# Substitutions in a minibinder against TnpV

The target is the transposon-encoded protein TnpV from Tumebacillus, possibly a single domain of it.

Target sequence: MNEFNQSPFTEAFAYDTRLGIYVLRPDLHWGQFSEADQKRIGSKWVLICSALTDRVADLEVQMMDALERMYSAKDEEEMHQLNNEMMEYASIACDLNILARKVYDDLAKAHF

Starting binder: MDDKKKELVEILERLNEAHDDIEGGIREVIDAPKEFNNIELAEILLKILRIDREILKIFEEAAEEMAKEDDEDDDDDDFDDFDDFDDFD

Structure prediction before any mutation:
């Protein structure tokens, strides 16, 4: 799905290379938008939720690959590098989780 | 239907609490002393991530349901005229 490359997303959202998804541009936040703009941006949150899920699934694959390399690690230096890699994947997953909660909380409050 | 909306909101609140617990669990793994077998720590982290992904899928489905209701434009969009307040001038 290339909907993130369509006009409305490229104006309000920017690709975060570390998280691997489009996020609301860092100079913008939900509370500064008008109610009409919140509805336009809010209608795109479903796509962001799907991207979050896909990104965490990708992290799972990366962790599985790293774990298999840890089983085969030959020395302590390689084990340390793999552990750092795993912790970075976990850190990214934590940040994605924080973003997802913020998105869902905003959506729930806007509708209810 | 107001009853279904109340149930959906209540479900989202409980899922948000579970999601907060997952976030805490990931942080505890990140901060854990490295005196554990590093492989065991990685295995625990992978299990936590799989649970996190399942919770995110539930949130995704809830967001899809809320987007359907927003597109129907049934209830509270009448007050969007409030954005045009500057035109009153």

Every structure and outcome here is a model's prediction, and none is a laboratory measurement.

## Step 1: Asn38 and Ala63

With serine in place of binder Asn38 and leucine in place of Ala63, predicted affinity is essentially unchanged, so the starting binder remains the working design. The larger Leu63, in helix 2, packs against target Cys49 and Leu107, which alanine only grazed. In the loop, Ser38 loosens asparagine's contact with target Asn83, so gain and loss may cancel.

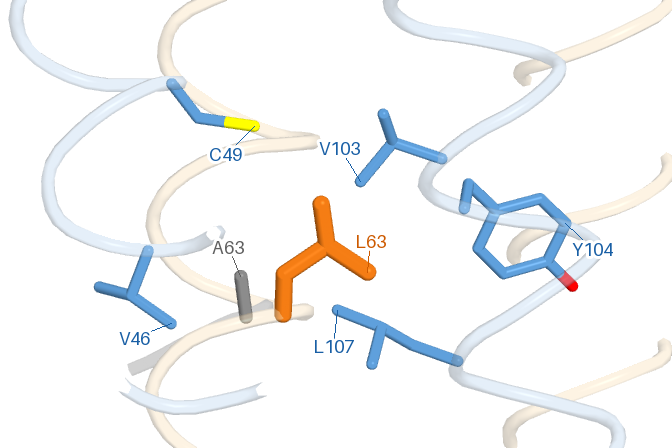
Leucine in place of binder Ala63 near target Cys49 and Leu107, with the old side chain gray, the new one orange and target residues blue. Throughout, dashed lines are the polar contacts of just the one model drawn; some don't hold up in repeat predictions, and the text doesn't count them.

## Step 2: Leu46 and Lys57

Glutamate in place of both Leu46 and Lys57, in helix 2, leaves the binder far behind in the prediction, and the pair is dropped. Leu46 rested on target Met64, while Lys57 hardly reached target Thr53. The variant cannot be placed reliably, so its contacts are unknown. Pushing a charge against hydrophobic methionine is a plausible cause, though not an isolated one.

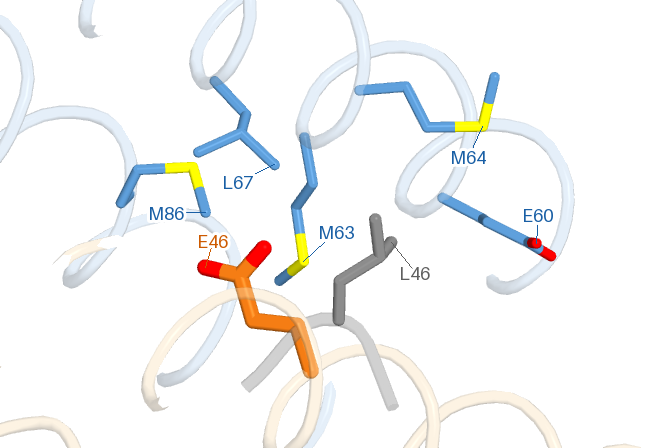
Glutamate in place of Leu46, overlaid on the earlier pose near target Glu60, Met63, Met64 and Leu67.

## Step 3: Asp83

Isoleucine in place of binder Asp83 scores about level and is not kept. Neither side chain at this helix 3 position makes a lasting contact with the target.

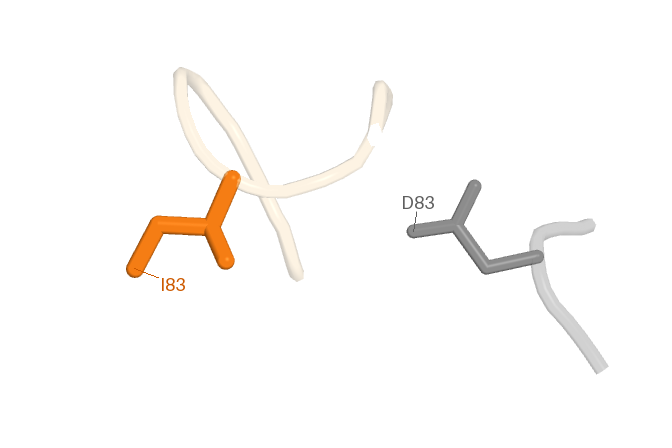
Isoleucine in place of binder Asp83, with the old binder overlaid on the new pose and no target residue close enough to draw.

## Step 4: Leu12 and Ile39

Tyrosine in place of Leu12, with proline in place of Ile39, is superior by the score and becomes the working design. Position 12, in helix 1, has no steady target contact before or after. Pro39 keeps isoleucine's packing on target Met70 and Tyr71 but gives up Met79, and it sits at the start of helix 2, where proline is usually comfortable.

The binder also shifts: its Glu23, Arg27 and Ile30 now reach target Cys94, Ser91 and Met87 respectively, while its His19 loses hydrogen bonding to target Asn97. The new seating may explain the gain, but neither substitution can be credited alone.

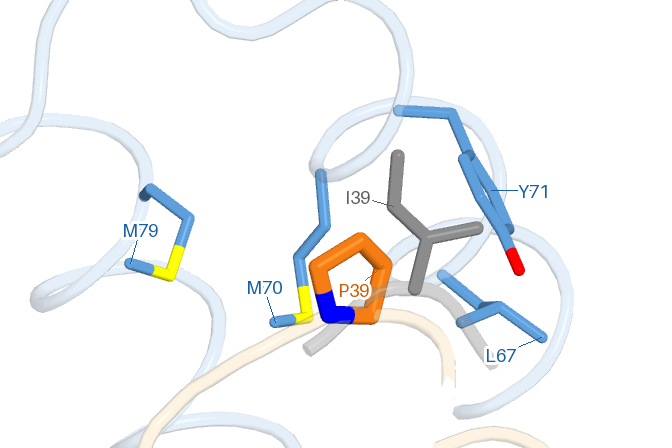
Proline in place of Ile39 near target Met70, Tyr71 and Met79.

## Step 5: Glu43 and Arg53

Predicted affinity decreases sharply with proline in place of Glu43 and glutamate in place of Arg53, both in helix 2, and neither is kept. Pro43 still touches target Leu67 but loses the hydrogen bond to target Tyr71, and may strain the helix. Arg53 formed a salt bridge with target Glu60, whereas Glu53 sets like charges side by side. Either change could be costly.

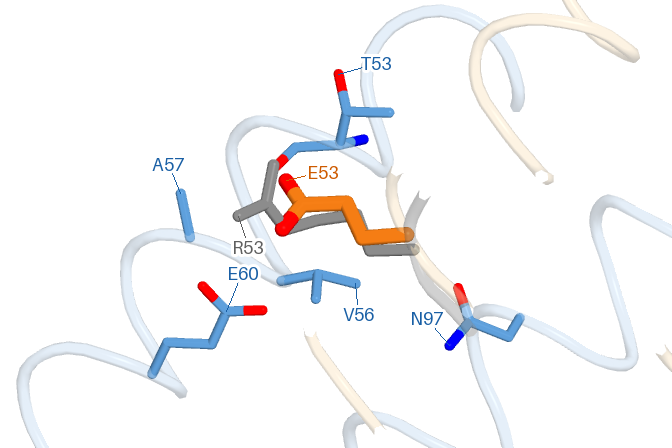
Glutamate in place of Arg53 near target Val56, Ala57 and Glu60.

## Step 6: Ile30 and Met66

Phenylalanine in place of both Ile30 and Met66 is inferior by the score and is set aside. In helix 1, Phe30 retains target Met87 and Ala90 but loses Ser91, as does neighbouring binder Arg27. In helix 2, Phe66 adds target Ala108 to methionine's contact with His111. The ring at position 30 may fit poorly, though the pair cannot be separated.

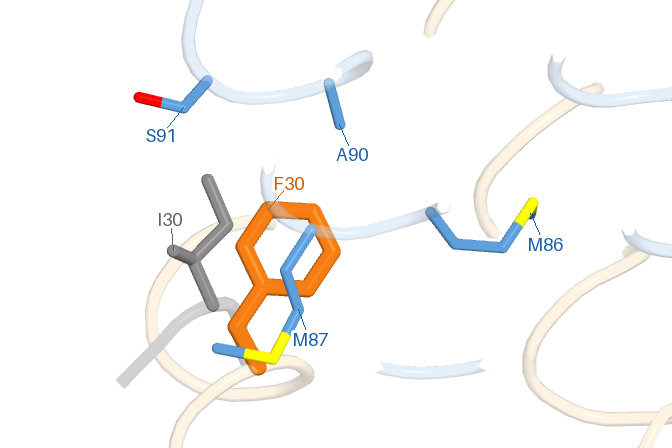
Phenylalanine in place of Ile30 near target Met87, Ala90 and Ser91.

## Step 7: Asp52

With serine in place of Asp52 in helix 2, the binder comes out behind in the prediction, so aspartate stays. Ser52 hydrogen bonds to target Asn97, which aspartate only brushed. However, binder Arg53 loses packing on target Thr53 and Glu60, suggesting that the new bond does not repay the disturbance next door.

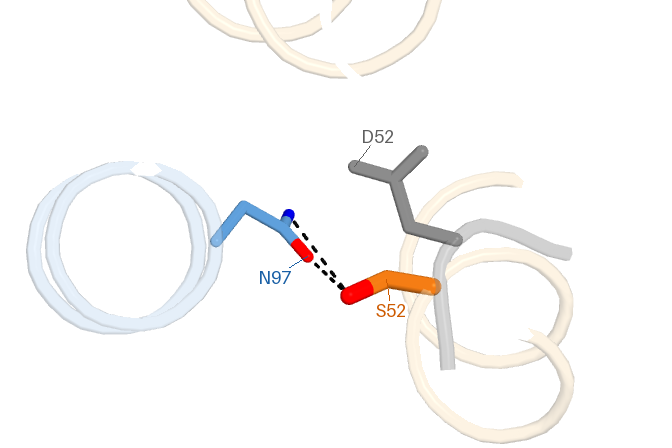
Serine in place of Asp52 beside target Asn97.

## Step 8: Pro39 and Arg50

Alanine in place of Pro39 and lysine in place of Arg50 make a variant that is far inferior by the score and is discarded. The smaller Ala39 keeps target Tyr71 but loses Met70, while position 50, in helix 2, only skims target Glu60 either way. Helix 1 also loses polar links, from binder Asn16 to target Arg101 and from binder Arg27 to target Ser91 and Asp95. The cost may therefore be spread across the interface.

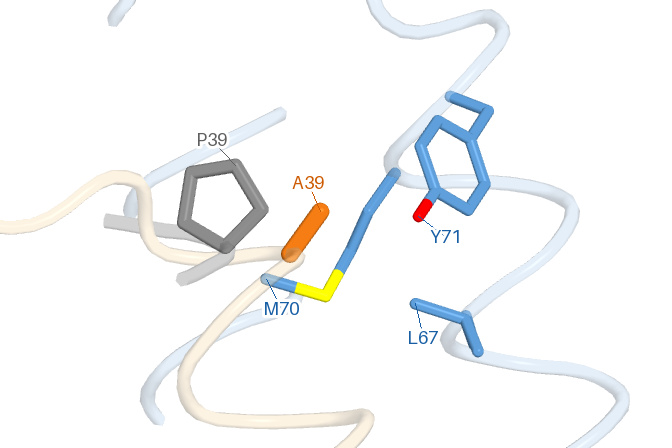
Alanine in place of Pro39 near target Leu67, Met70 and Tyr71.

## Step 9: Glu13 and Asn37

Tyrosine in place of both Glu13 and Asn37 decreases predicted affinity, and the working design stands. Tyr13, in helix 1, just reaches target Asp105, where glutamate had no steady partner. In the loop, Asn37 hydrogen bonded to target His80 and Asn83. Tyr37 packs on Asn83 and Met87 without those bonds, so a compact amide probably suits this spot better.

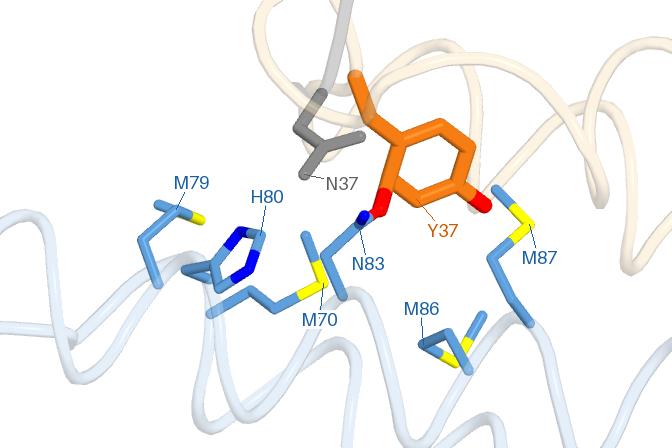
Tyrosine in place of Asn37 near target His80, Asn83 and Met87.

## Step 10: Glu60 and Phe88

The binder falls behind in the prediction with serine in place of its Glu60 and aspartate in place of Phe88, so both are dropped. From helix 2, glutamate packed on target Ser50 and Tyr104 and hydrogen bonded to Thr53. The shorter serine keeps only Tyr104. That lost reach is the likelier cause, since position 88, in the tail, has no steady contact in either form.

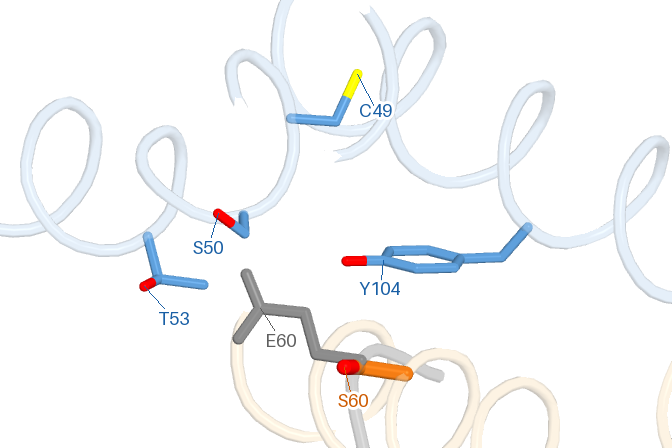
Serine in place of binder Glu60 near target Ser50, Thr53 and Tyr104.

## Step 11: Asp20

Proline in place of Asp20 is inferior by the score and is not adopted. The salt bridge to target Arg101 disappears, and binder Glu23 and Ile26 slip off target Cys94. Proline removes the charge and probably also distorts the middle of helix 1.

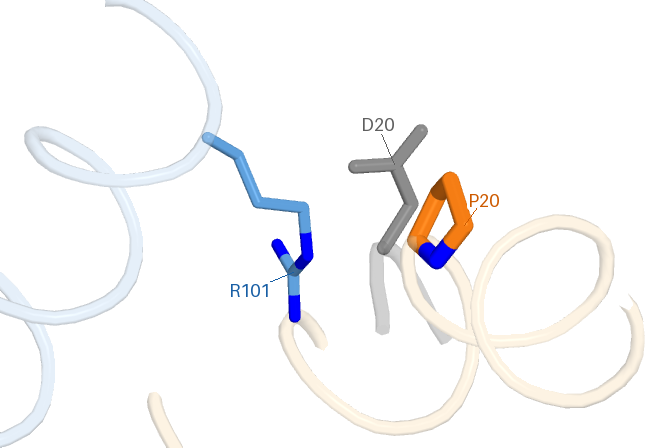
Proline in place of Asp20 beside target Arg101.

## Step 12: His19 and Phe88

Leucine in place of His19, with alanine in place of Phe88, leaves predicted affinity about where it was, and neither is retained. In helix 1, Leu19 still packs on target Arg101 without histidine's hydrogen bond, suggesting that this bond is dispensable. Position 88 again has no steady partner.

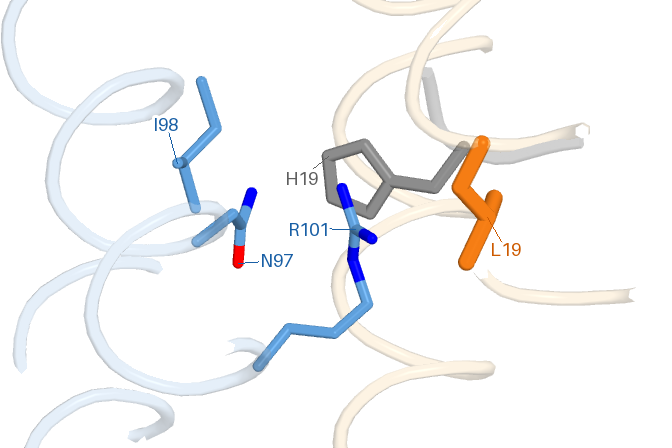
Leucine in place of His19 near target Asn97, Ile98 and Arg101.

## Step 13: Leu56 and Ala63

Glutamine in place of Leu56 and glutamate in place of Ala63 roughly tie with the working design in the prediction, so it stays unchanged. Along helix 2, Gln56 keeps target Ala100 and trades Thr53, Asn97 and Tyr104 for Arg101. Glu63 touches target Ala108 instead of Tyr104. This stretch appears to tolerate polar side chains.

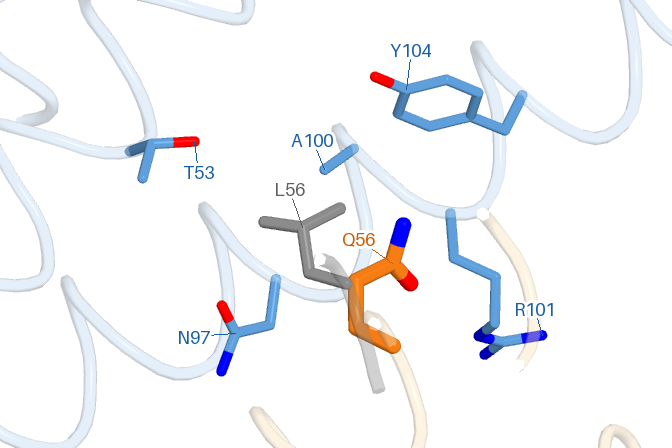
Glutamine in place of Leu56 near target Asn97, Ala100, Arg101 and Tyr104.

## Step 14: Asp77

Tryptophan in place of Asp77 makes no real difference to the score and is left out. Neither residue at this loop position engages the target steadily, so the large ring finds no evident use.

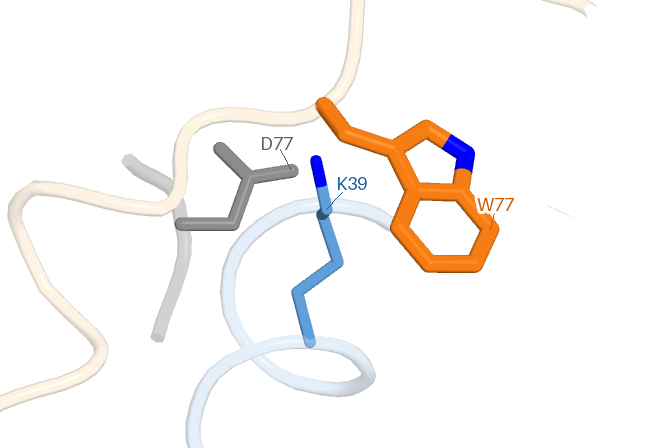
Tryptophan in place of Asp77 near target Lys39, with the old binder overlaid on the new pose.

## Step 15: Pro33 and Lys57

Predicted affinity increases with leucine in place of Pro33 and glutamate in place of Lys57, and both join the working design. Pro33, late in helix 1, had no steady contact. Leu33 packs on target Met87, a natural hydrophobic partner, and its backbone hydrogen bonds to target Asn83. Glu57 settles against target Thr53, which lysine only grazed.

Elsewhere, binder Lys34 reaches target Met87 and binder Glu13 reaches target Lys109. The credit cannot be divided, but tolerance of Glu57 here points to Glu46 as the likely problem in step 2.

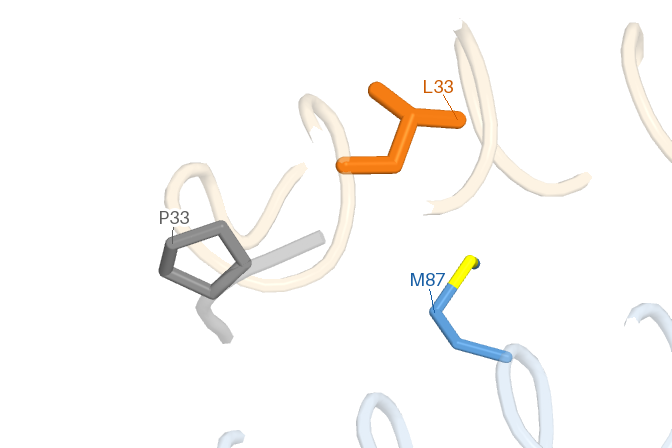
Leucine in place of Pro33 beside target Met87, with the old binder overlaid on the new pose.

## Step 16: Met66

Isoleucine in place of Met66 comes out ahead in the prediction and is carried forward. Both side chains pack on target Ala108, so the local contacts do not explain the gain. The stiffer, branched isoleucine may seat the binder differently: its Glu23 gains target Asn97, its Arg27 regains a hydrogen bond to target Ser91, and its Phe36 backbone bonds to target Asn83, although some other contacts lapse.

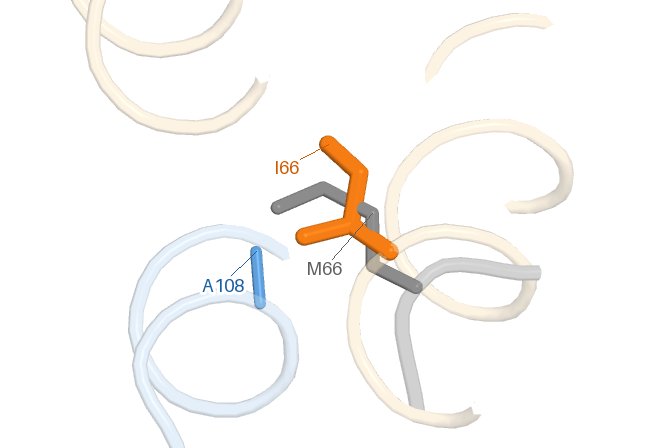
Isoleucine in place of Met66 beside target Ala108.

## Step 17: Glu23 and Leu49

Alanine in place of both Glu23 and Leu49 causes a large decrease in predicted affinity, and the variant is dropped. In helix 1, Ala23 keeps target Ile98 but loses Cys94 and Asn97. In helix 2, Ala49 keeps target Met63 but loses Ala90. Shortening both side chains probably leaves the centre of the interface underfilled.

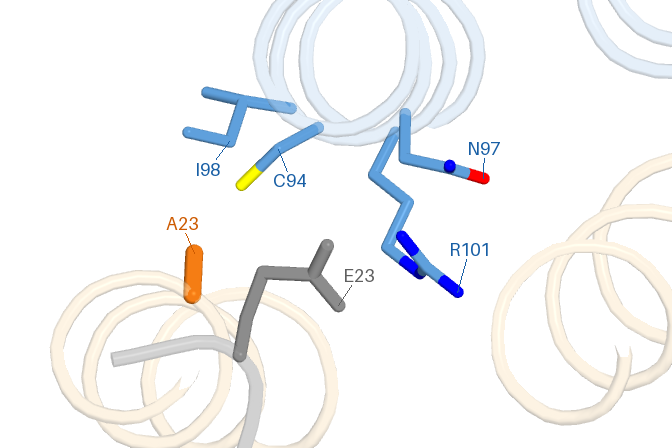
Alanine in place of Glu23 near target Cys94, Asn97, Ile98 and Arg101.

## The resulting design

The best design is that of step 16, carrying Tyr12, Leu33, Pro39, Glu57 and Ile66. It is far superior to the starting binder by the score, and its interface is predicted with confidence.

Final sequence: MDDKKKELVEIYERLNEAHDDIEGGIREVIDALKEFNNPELAEILLKILRIDREILEIFEEAAEEIAKEDDEDDDDDDFDDFDDFDDFD

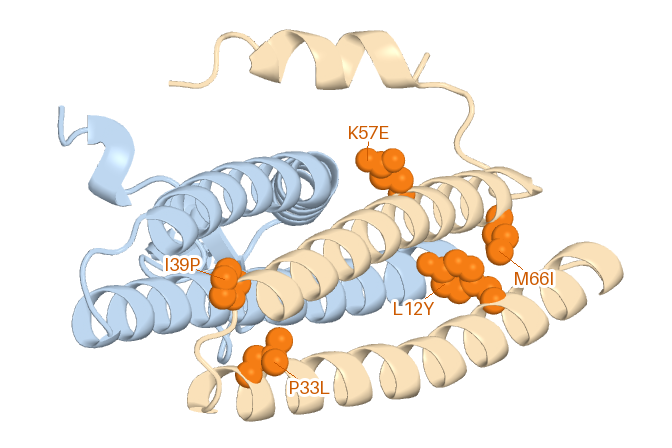
The whole final complex, with the target pale blue, the binder pale orange and side chains that differ from the start as orange spheres.

## What this target wants

The predictions favor a helical binder that covers the target's methionine-rich surface with aliphatic side chains. Binder Ile30 and Leu33 lie on target Met87, Leu46 and Leu49 on the patch around target Met63, and Pro39 on target Met70 and Tyr71. At the far end, binder Ile66 meets target Ala108, and Tyr12 has come to rest on target Tyr104, Asp105 and Ala108.

Around this packing, they favor matched polar groups: binder Asp20 with target Arg101, Arg27 with target Ser91 and Asp95, Asn37 with target His80, Glu43 with target Tyr71, and Arg53 with target Glu60. Long side chains appear useful at binder positions 23 and 60, while positions 19, 56 and 63 seem permissive, and the substitutions tried at 77 and 83 bring nothing.

The predictions disfavor proline at binder position 20 and serine at 52. With less certainty, because the evidence comes from paired substitutions, they also disfavor acids at 46 or 53, proline at 43, aromatic rings at 30 or 37, and trimming 23, 39 or 49 to alanine.